Mutating a nanobody against an ArnR1-like protein

The target is an ArnR1-like winged helix-turn-helix domain-containing protein from Methanobrevibacter.

Target sequence: MDKKELYGLIGFVLSSRNRVQVLKAINEDYKMPSEIGRELDMNFALVSYSLSTLKSKKLVRCLNENASKGRVYVCTPLGLEILNNILKKID

Starting nanobody: EVQLVESGGGVVQPGGSLRLSCAASGFTFSNGVMYWYRQAAGIERELIAAILSRGNTYYVDSVKGRFTISRDNSENTMYLQMNSLRAEDTGLYYCARDAEASSYSSEAGALIWGQGTLVTVSS

Nothing here is measured in the laboratory: all structures and binding effects are computational predictions.

Problem 1. In the binder, N31 of CDR1 has no lasting target contact, while N56 of CDR2 hydrogen-bonds to target D29. What does N31->H/N56->W do?

Solution. The variant scores below the starting design, which remains the parent sequence. H31 stays out of contact, and W56 only grazes target D29. Trading a hydrogen bond for a bulky ring beside an acid is the likelier cost.

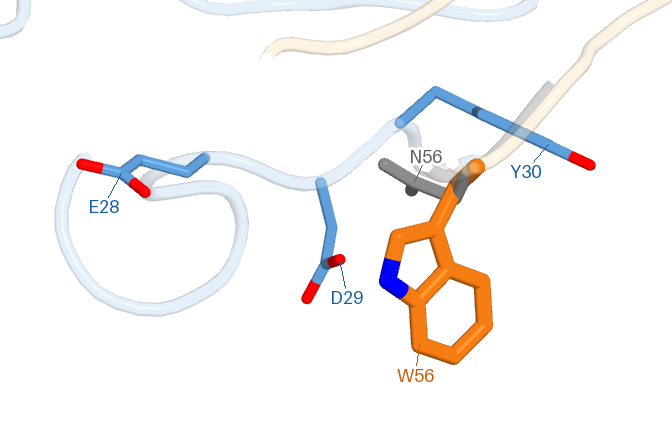
N56->W, with the old side chain gray, the new one orange, and target E28, D29 and Y30 blue. Only one of the repeated predictions is pictured each time, with dashes for its possible hydrogen bonds; only those that persist from model to model count as bonds in the text.

Problem 2. D98 of CDR3 forms a salt bridge with target R61 and rests against P77. Does D98->E make a difference?

Solution. It is predicted to be harmless but no help, and is not kept. The longer acid preserves both interactions, although binder Y35 loses its hydrogen bond and packing with target R61.

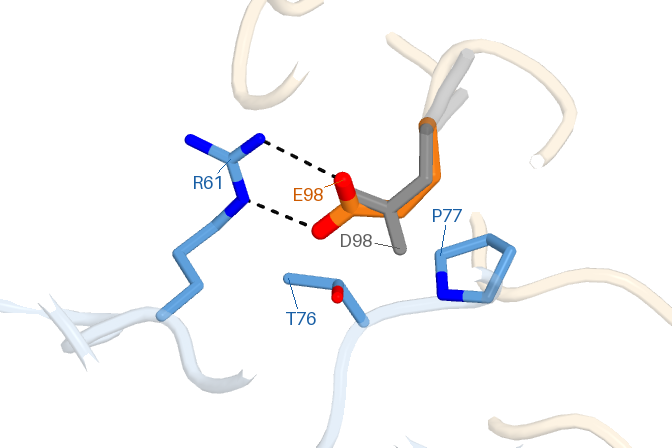
D98->E beside target R61, T76 and P77.

Problem 3. S53 of CDR2 just brushes target E28. How does S53->R fare?

Solution. It ranks better and becomes the parent sequence. R53 lies against target E28 and L80. Its length probably lets it cover surface that serine cannot reach, while its positive charge suits this acidic patch.

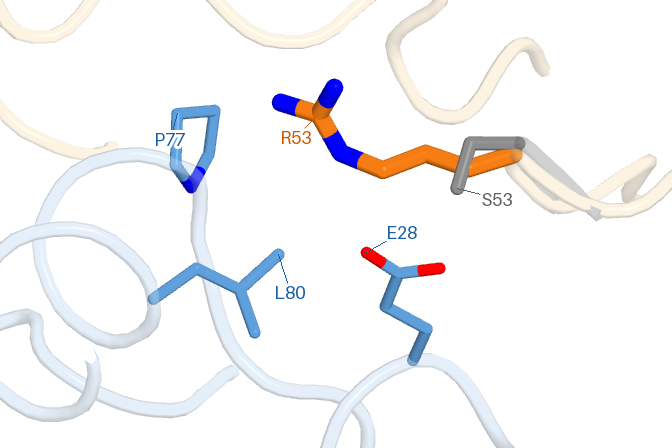
S53->R with target E28, P77 and L80.

Problem 4. Binder R53 now contacts target E28 and L80, and binder R54 forms a salt bridge with that glutamate. What follows from R53->F/R54->N?

Solution. The predicted effect is negative, so both arginines stay. F53 finds no stable contact, and N54 only skims target E28 and D29. The loop probably misses both reach and charge, though this step cannot separate the mutations.

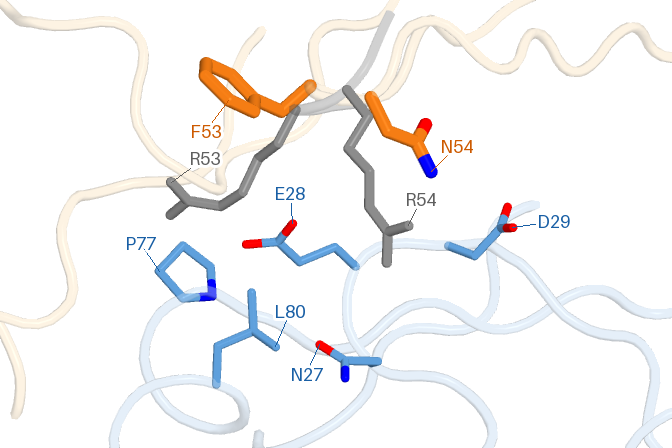
R53->F/R54->N near target E28, D29 and L80.

Problem 5. Y35 of CDR1 hydrogen-bonds to target R61 and touches L63. Y104 of CDR3 lies against target M1, E5, L9 and L78. What is the effect of Y35->W/Y104->F?

Solution. The pair scores far below the parent sequence and is dropped. W35 touches target R61 and L63 without the hydrogen bond, and F104 retains only target M1. Either loss could matter: one aromatic residue does not automatically stand in for another.

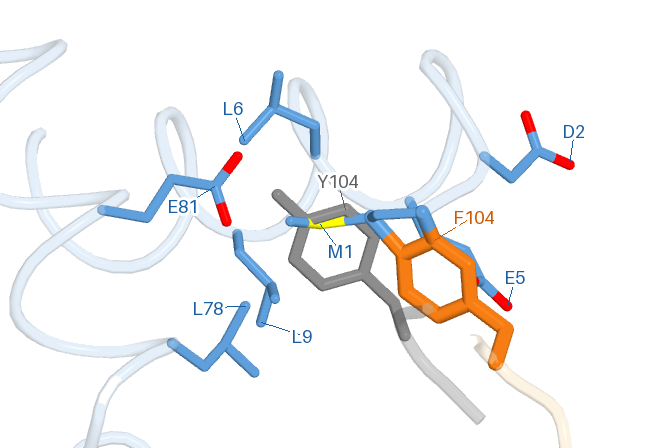
Y104->F with target M1, E5, L9 and L78.

Problem 6. Binder R54 pairs with target E28. In CDR3, D98 pairs with target R61, A101 touches target P77 and L78, and L111 leans on target R61. How does R54->N/D98->I/A101->I/L111->D compare?

Solution. It ranks worse and is set aside. The binder shifts, and I98, D111 and R53 lose their contacts. N54 hydrogen-bonds to the backbone of target E28, I101 meets target K58 and L78, and binder E100 takes over the salt bridge to target R61. These replacements apparently fall short of what is lost.

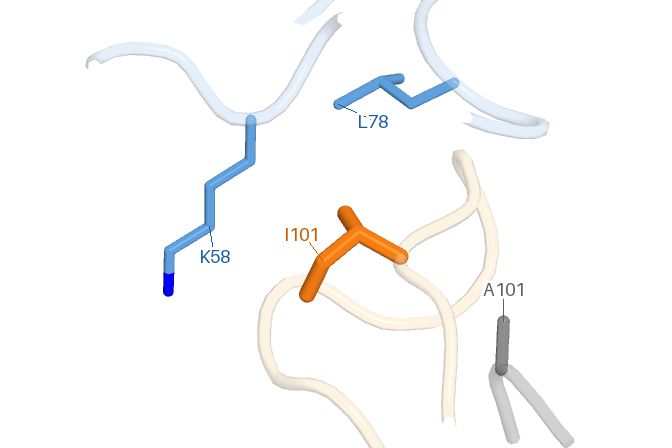
A101->I near target K58 and L78, with the old binder superimposed on the new pose.

Problem 7. Binder Y58 nestles against target Y30, L63 and V72 and hydrogen-bonds to N64. Binder R53 contacts target E28 and L80, binder N56 bonds to target D29, and binder A110 grazes target R61. What happens with R53->E/N56->Y/Y58->I/A110->Y?

Solution. This step is predicted to be very harmful and is rejected. No reliable binding pose emerges, so the new contacts are unknown. An acid facing target E28 and the loss of the Y58 ring and hydroxyl are plausible causes.

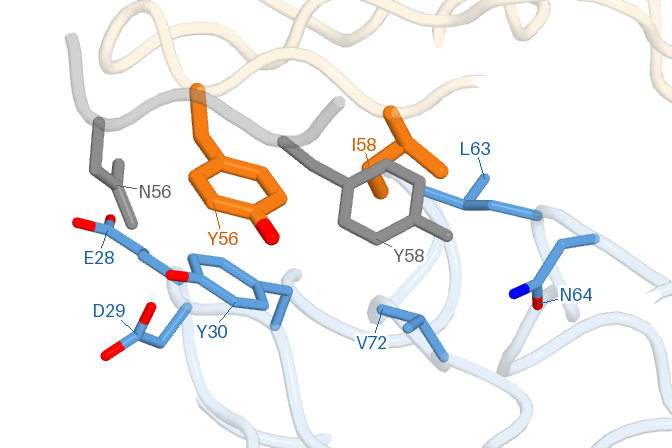
Y58->I/N56->Y with target D29, Y30, L63, N64 and V72.

Problem 8. L52 of CDR2 rests on target D29 and Y30. In CDR3, A101 touches target P77 and L78, A108 skims target K58 and L78, and the G109 backbone bonds to target R61. Where does L52->N/A101->V/A108->W/G109->D rank?

Solution. It ranks far worse, and the parent sequence stands. N52 swaps packing for hydrogen bonds with target E28 and Y30, V101 keeps only target P77, W108 meets target T76, and D109 retains the backbone bond. Nearby, binder R53 trades its packing for a salt bridge, and binder N56 loses its bond to target D29. This rearranged CDR2 may contribute, as may the bulkier CDR3.

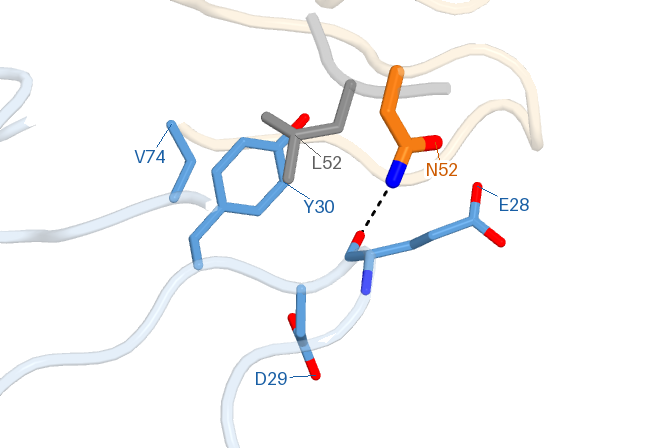
L52->N among target E28, D29, Y30 and V74.

Problem 9. Binder Y35, G109 and L111 all contact target R61, and binder R54 pairs with target E28. What comes of Y35->V/R54->Y/G109->Y/L111->Q?

Solution. The predicted effect is strongly negative, and nothing is kept. The binder cannot be placed with confidence. Disturbing the surroundings of target R61 while removing a charge from CDR2 may weaken both regions at once.

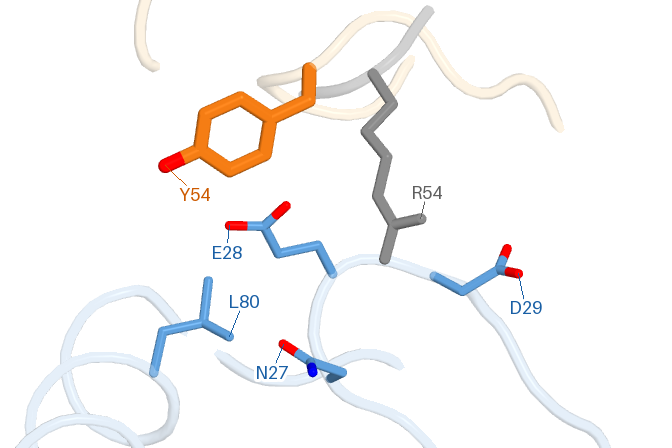
R54->Y near target N27, E28, D29 and L80.

Problem 10. Binder L52 covers target D29 and Y30, and binder R53 lies along target E28 and L80. What does L52->T/R53->K change?

Solution. It scores below the parent sequence and is discarded. T52 keeps target D29 but loses Y30, while K53 forms a salt bridge with target E28 without arginine's packing. Binder V33 gains contact with target V74. The new interactions seem not to repay the lost coverage.

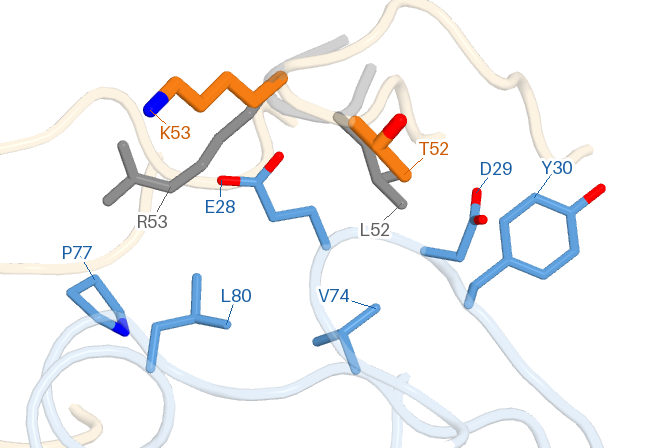
L52->T/R53->K with target E28, D29, Y30, V74 and L80.

Problem 11. Binder N56 hydrogen-bonds to target D29. How does N56->R score?

Solution. It comes out about level and is not adopted. R56 forms a salt bridge with target D29 and lies against D29 and Y30. However, binder Y35 loses its bond to target R61, and binder R53 exchanges its packing for a salt bridge with target E28. Gains and losses may cancel.

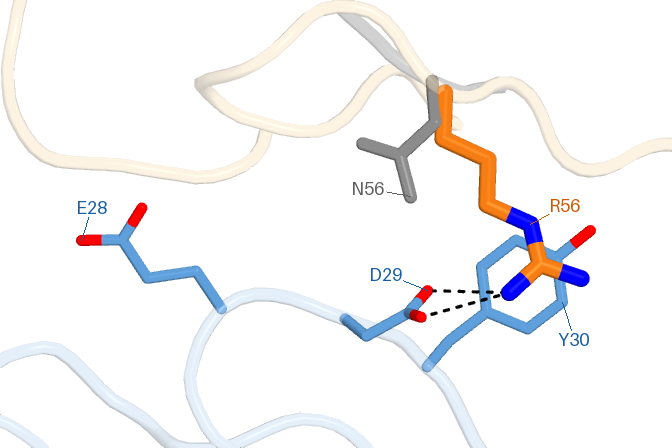
N56->R beside target E28, D29 and Y30.

Problem 12. Binder Y58 sits against target Y30, L63 and V72, binder D98 and L111 engage target R61, and binder Y104 covers target M1, E5, L9 and L78. What is predicted for Y58->N/D98->G/Y104->W/L111->Y?

Solution. The variant ranks far worse and is dropped. It has no dependable pose to inspect. Removing both the ring at position 58 and the acid at 98 is a plausible cause, but the larger residues at 104 and 111 could also interfere.

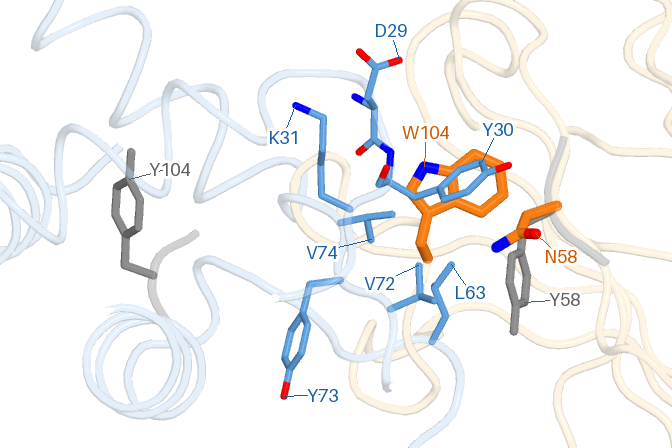
Y104->W/Y58->N, with the variant overlaid on the earlier pose, and target Y30, L63, V72 and V74.

Problem 13. In CDR3, D98 pairs with target R61, and Y104 touches target M1, E5, L9 and L78. Binder S105 and A110 brush target K58 and R61, respectively. How does D98->A/Y104->F/S105->V/A110->G do?

Solution. It scores far below the parent sequence, which is retained. Its placement is too uncertain to read contacts from. As in steps 6 and 12, a poor result accompanies loss of the acid at 98, though none of these steps isolates that loss.

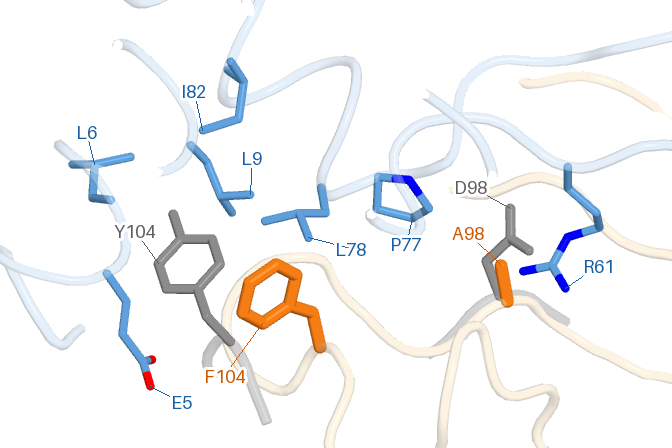
Y104->F/D98->A, with the variant overlaid on the earlier pose, and target E5, L9, R61, P77 and L78.

Problem 14. Binder S105 makes only glancing contact with target K58. What does S105->Y do?

Solution. The predicted effect is roughly neutral, so serine stays. Y105 fits against target M1, L9, K57, K58 and L78, with hydrogen bonds to the K57 backbone and to K58. Meanwhile, binder Y104 lets go of target E5 and L9, suggesting that the adjacent tyrosines compete for one patch.

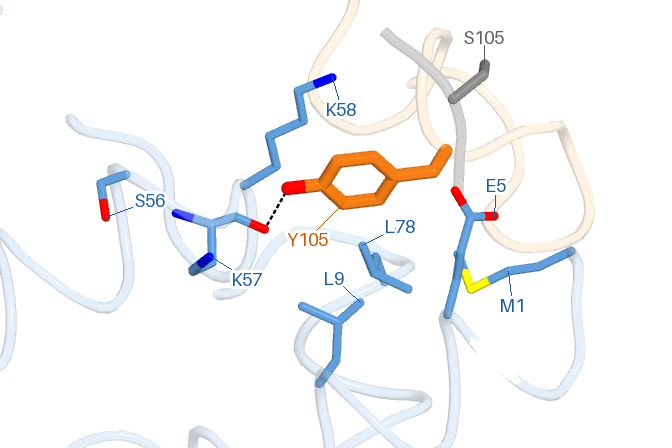
S105->Y among target M1, L9, K57, K58 and L78.

Problem 15. Binder V33 and E107 have no persistent target contact, binder N56 bonds to target D29, and binder S105 grazes target K58. What about V33->I/N56->R/S105->Y/E107->L?

Solution. The combination is predicted to be helpful and becomes the parent sequence. I33 reaches target V74, while L107 makes no lasting contact. R56 repeats its contacts from step 11 and adds a hydrogen bond to target Y30. Y105 sits as in step 14, again at the expense of binder Y104. Since R56 and Y105 are each neutral alone, the gain may come from the hydrophobic contact of I33, an indirect effect of L107, or the mutations acting together.

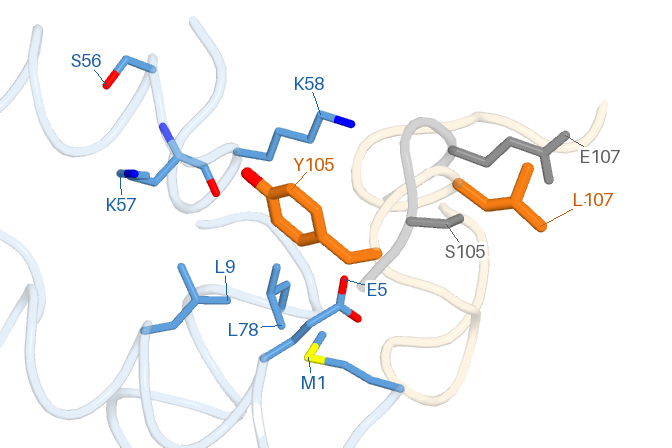
S105->Y/E107->L with target M1, L9, K57, K58 and L78.

Problem 16. Binder R56 lies across target D29 and Y30, with a salt bridge to the first and a hydrogen bond to the second. How does R56->Y compare?

Solution. It ranks worse, so arginine remains. Y56 merely rests against target D29, and a new backbone bond between binder S103 and target M1 apparently does not compensate. Together with step 1, this suggests that position 56 suits a flexible hydrogen-bond donor better than a ring.

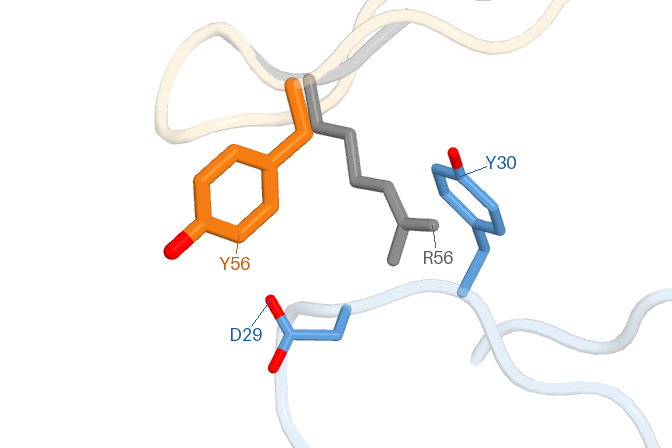
R56->Y beside target D29 and Y30.

Problem 17. S102 of CDR3 shares a backbone-to-backbone hydrogen bond with target M1. Does S102->G matter?

Solution. It scores about the same and is not carried forward. G102 only brushes target M1, so that bond at the end of the target chain seems to contribute little.

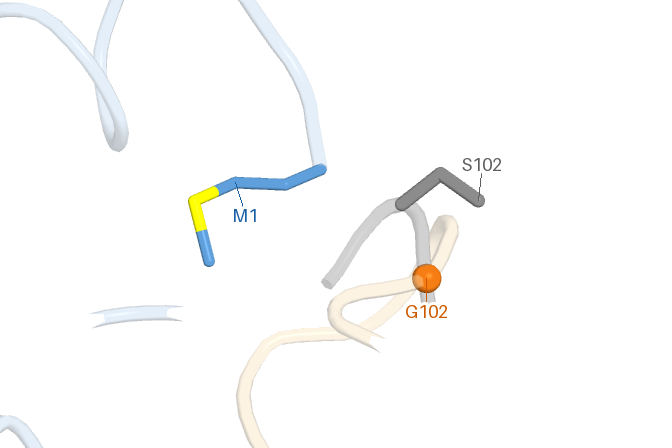
S102->G next to target M1.

Problem 18. Neither F29 of CDR1 nor E100 of CDR3 holds a stable contact with the target. What is the effect of F29->I/E100->D?

Solution. The pair scores above the parent sequence and is kept. Binder I29 and D100 also lack stable contacts, so the interface does not explain the gain. An effect on loop shape is possible, from either mutation or both.

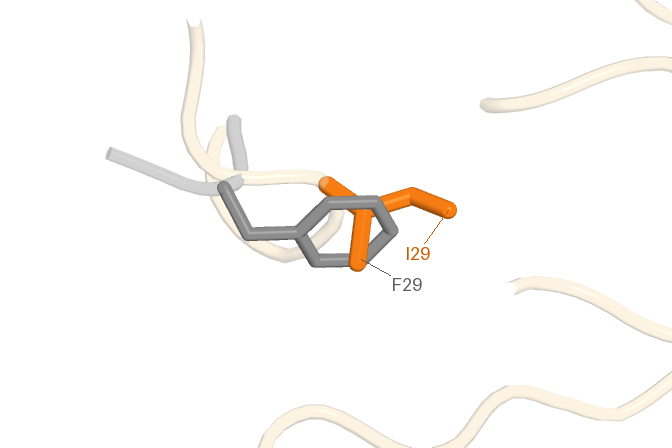
F29->I, with no target residue near enough to be drawn.

The best design comes from step 18. It carries F29->I/V33->I/S53->R/N56->R/E100->D/S105->Y/E107->L, ranks far better than the start, and has a confidently predicted interface.

Final nanobody: EVQLVESGGGVVQPGGSLRLSCAASGFTISNGIMYWYRQAAGIERELIAAILRRGRTYYVDSVKGRFTISRDNSENTMYLQMNSLRAEDTGLYYCARDADASSYYSLAGALIWGQGTLVTVSS

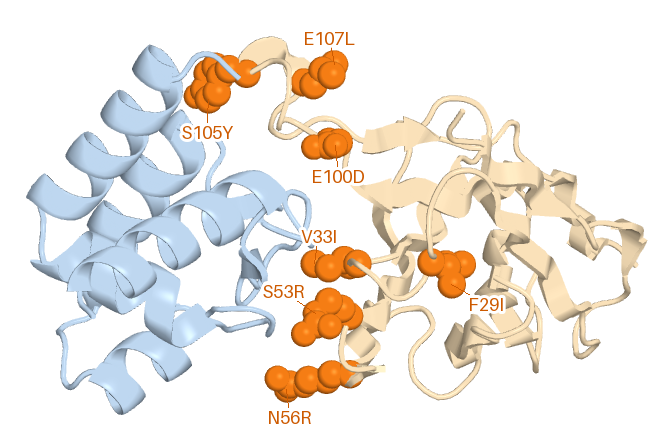
The whole final complex, with the target pale blue, the binder pale orange, and side chains that differ from the start as orange spheres.

Against target E28, D29 and Y30, the predictions favor a CDR2 with long, positively charged side chains at 53, 54 and 56, supported by leucine at 52. Only arginine at 53 is shown to help on its own; at 56, asparagine scores about as well in the direct comparison. The neighboring hydrophobic surface takes nonpolar and aromatic partners: binder Y58 against target Y30, L63 and V72, binder Y35 and L47 against target L63, and binder I33 against target V74.

Around target R61, the favored arrangement is an acid at binder position 98, a backbone hydrogen bond from 109 and leucine at 111. The patch formed by target M1, L9 and L78 accommodates a CDR3 tyrosine, from either 104 or 105.

The predictions argue against aromatic replacements at binder positions 53, 54 and 56, small polar residues at 52, and giving up Y35, Y58, Y104 or the acid at 98. Apart from tyrosine at 56, these cautions rest on combined mutations, so the share due to each position remains uncertain.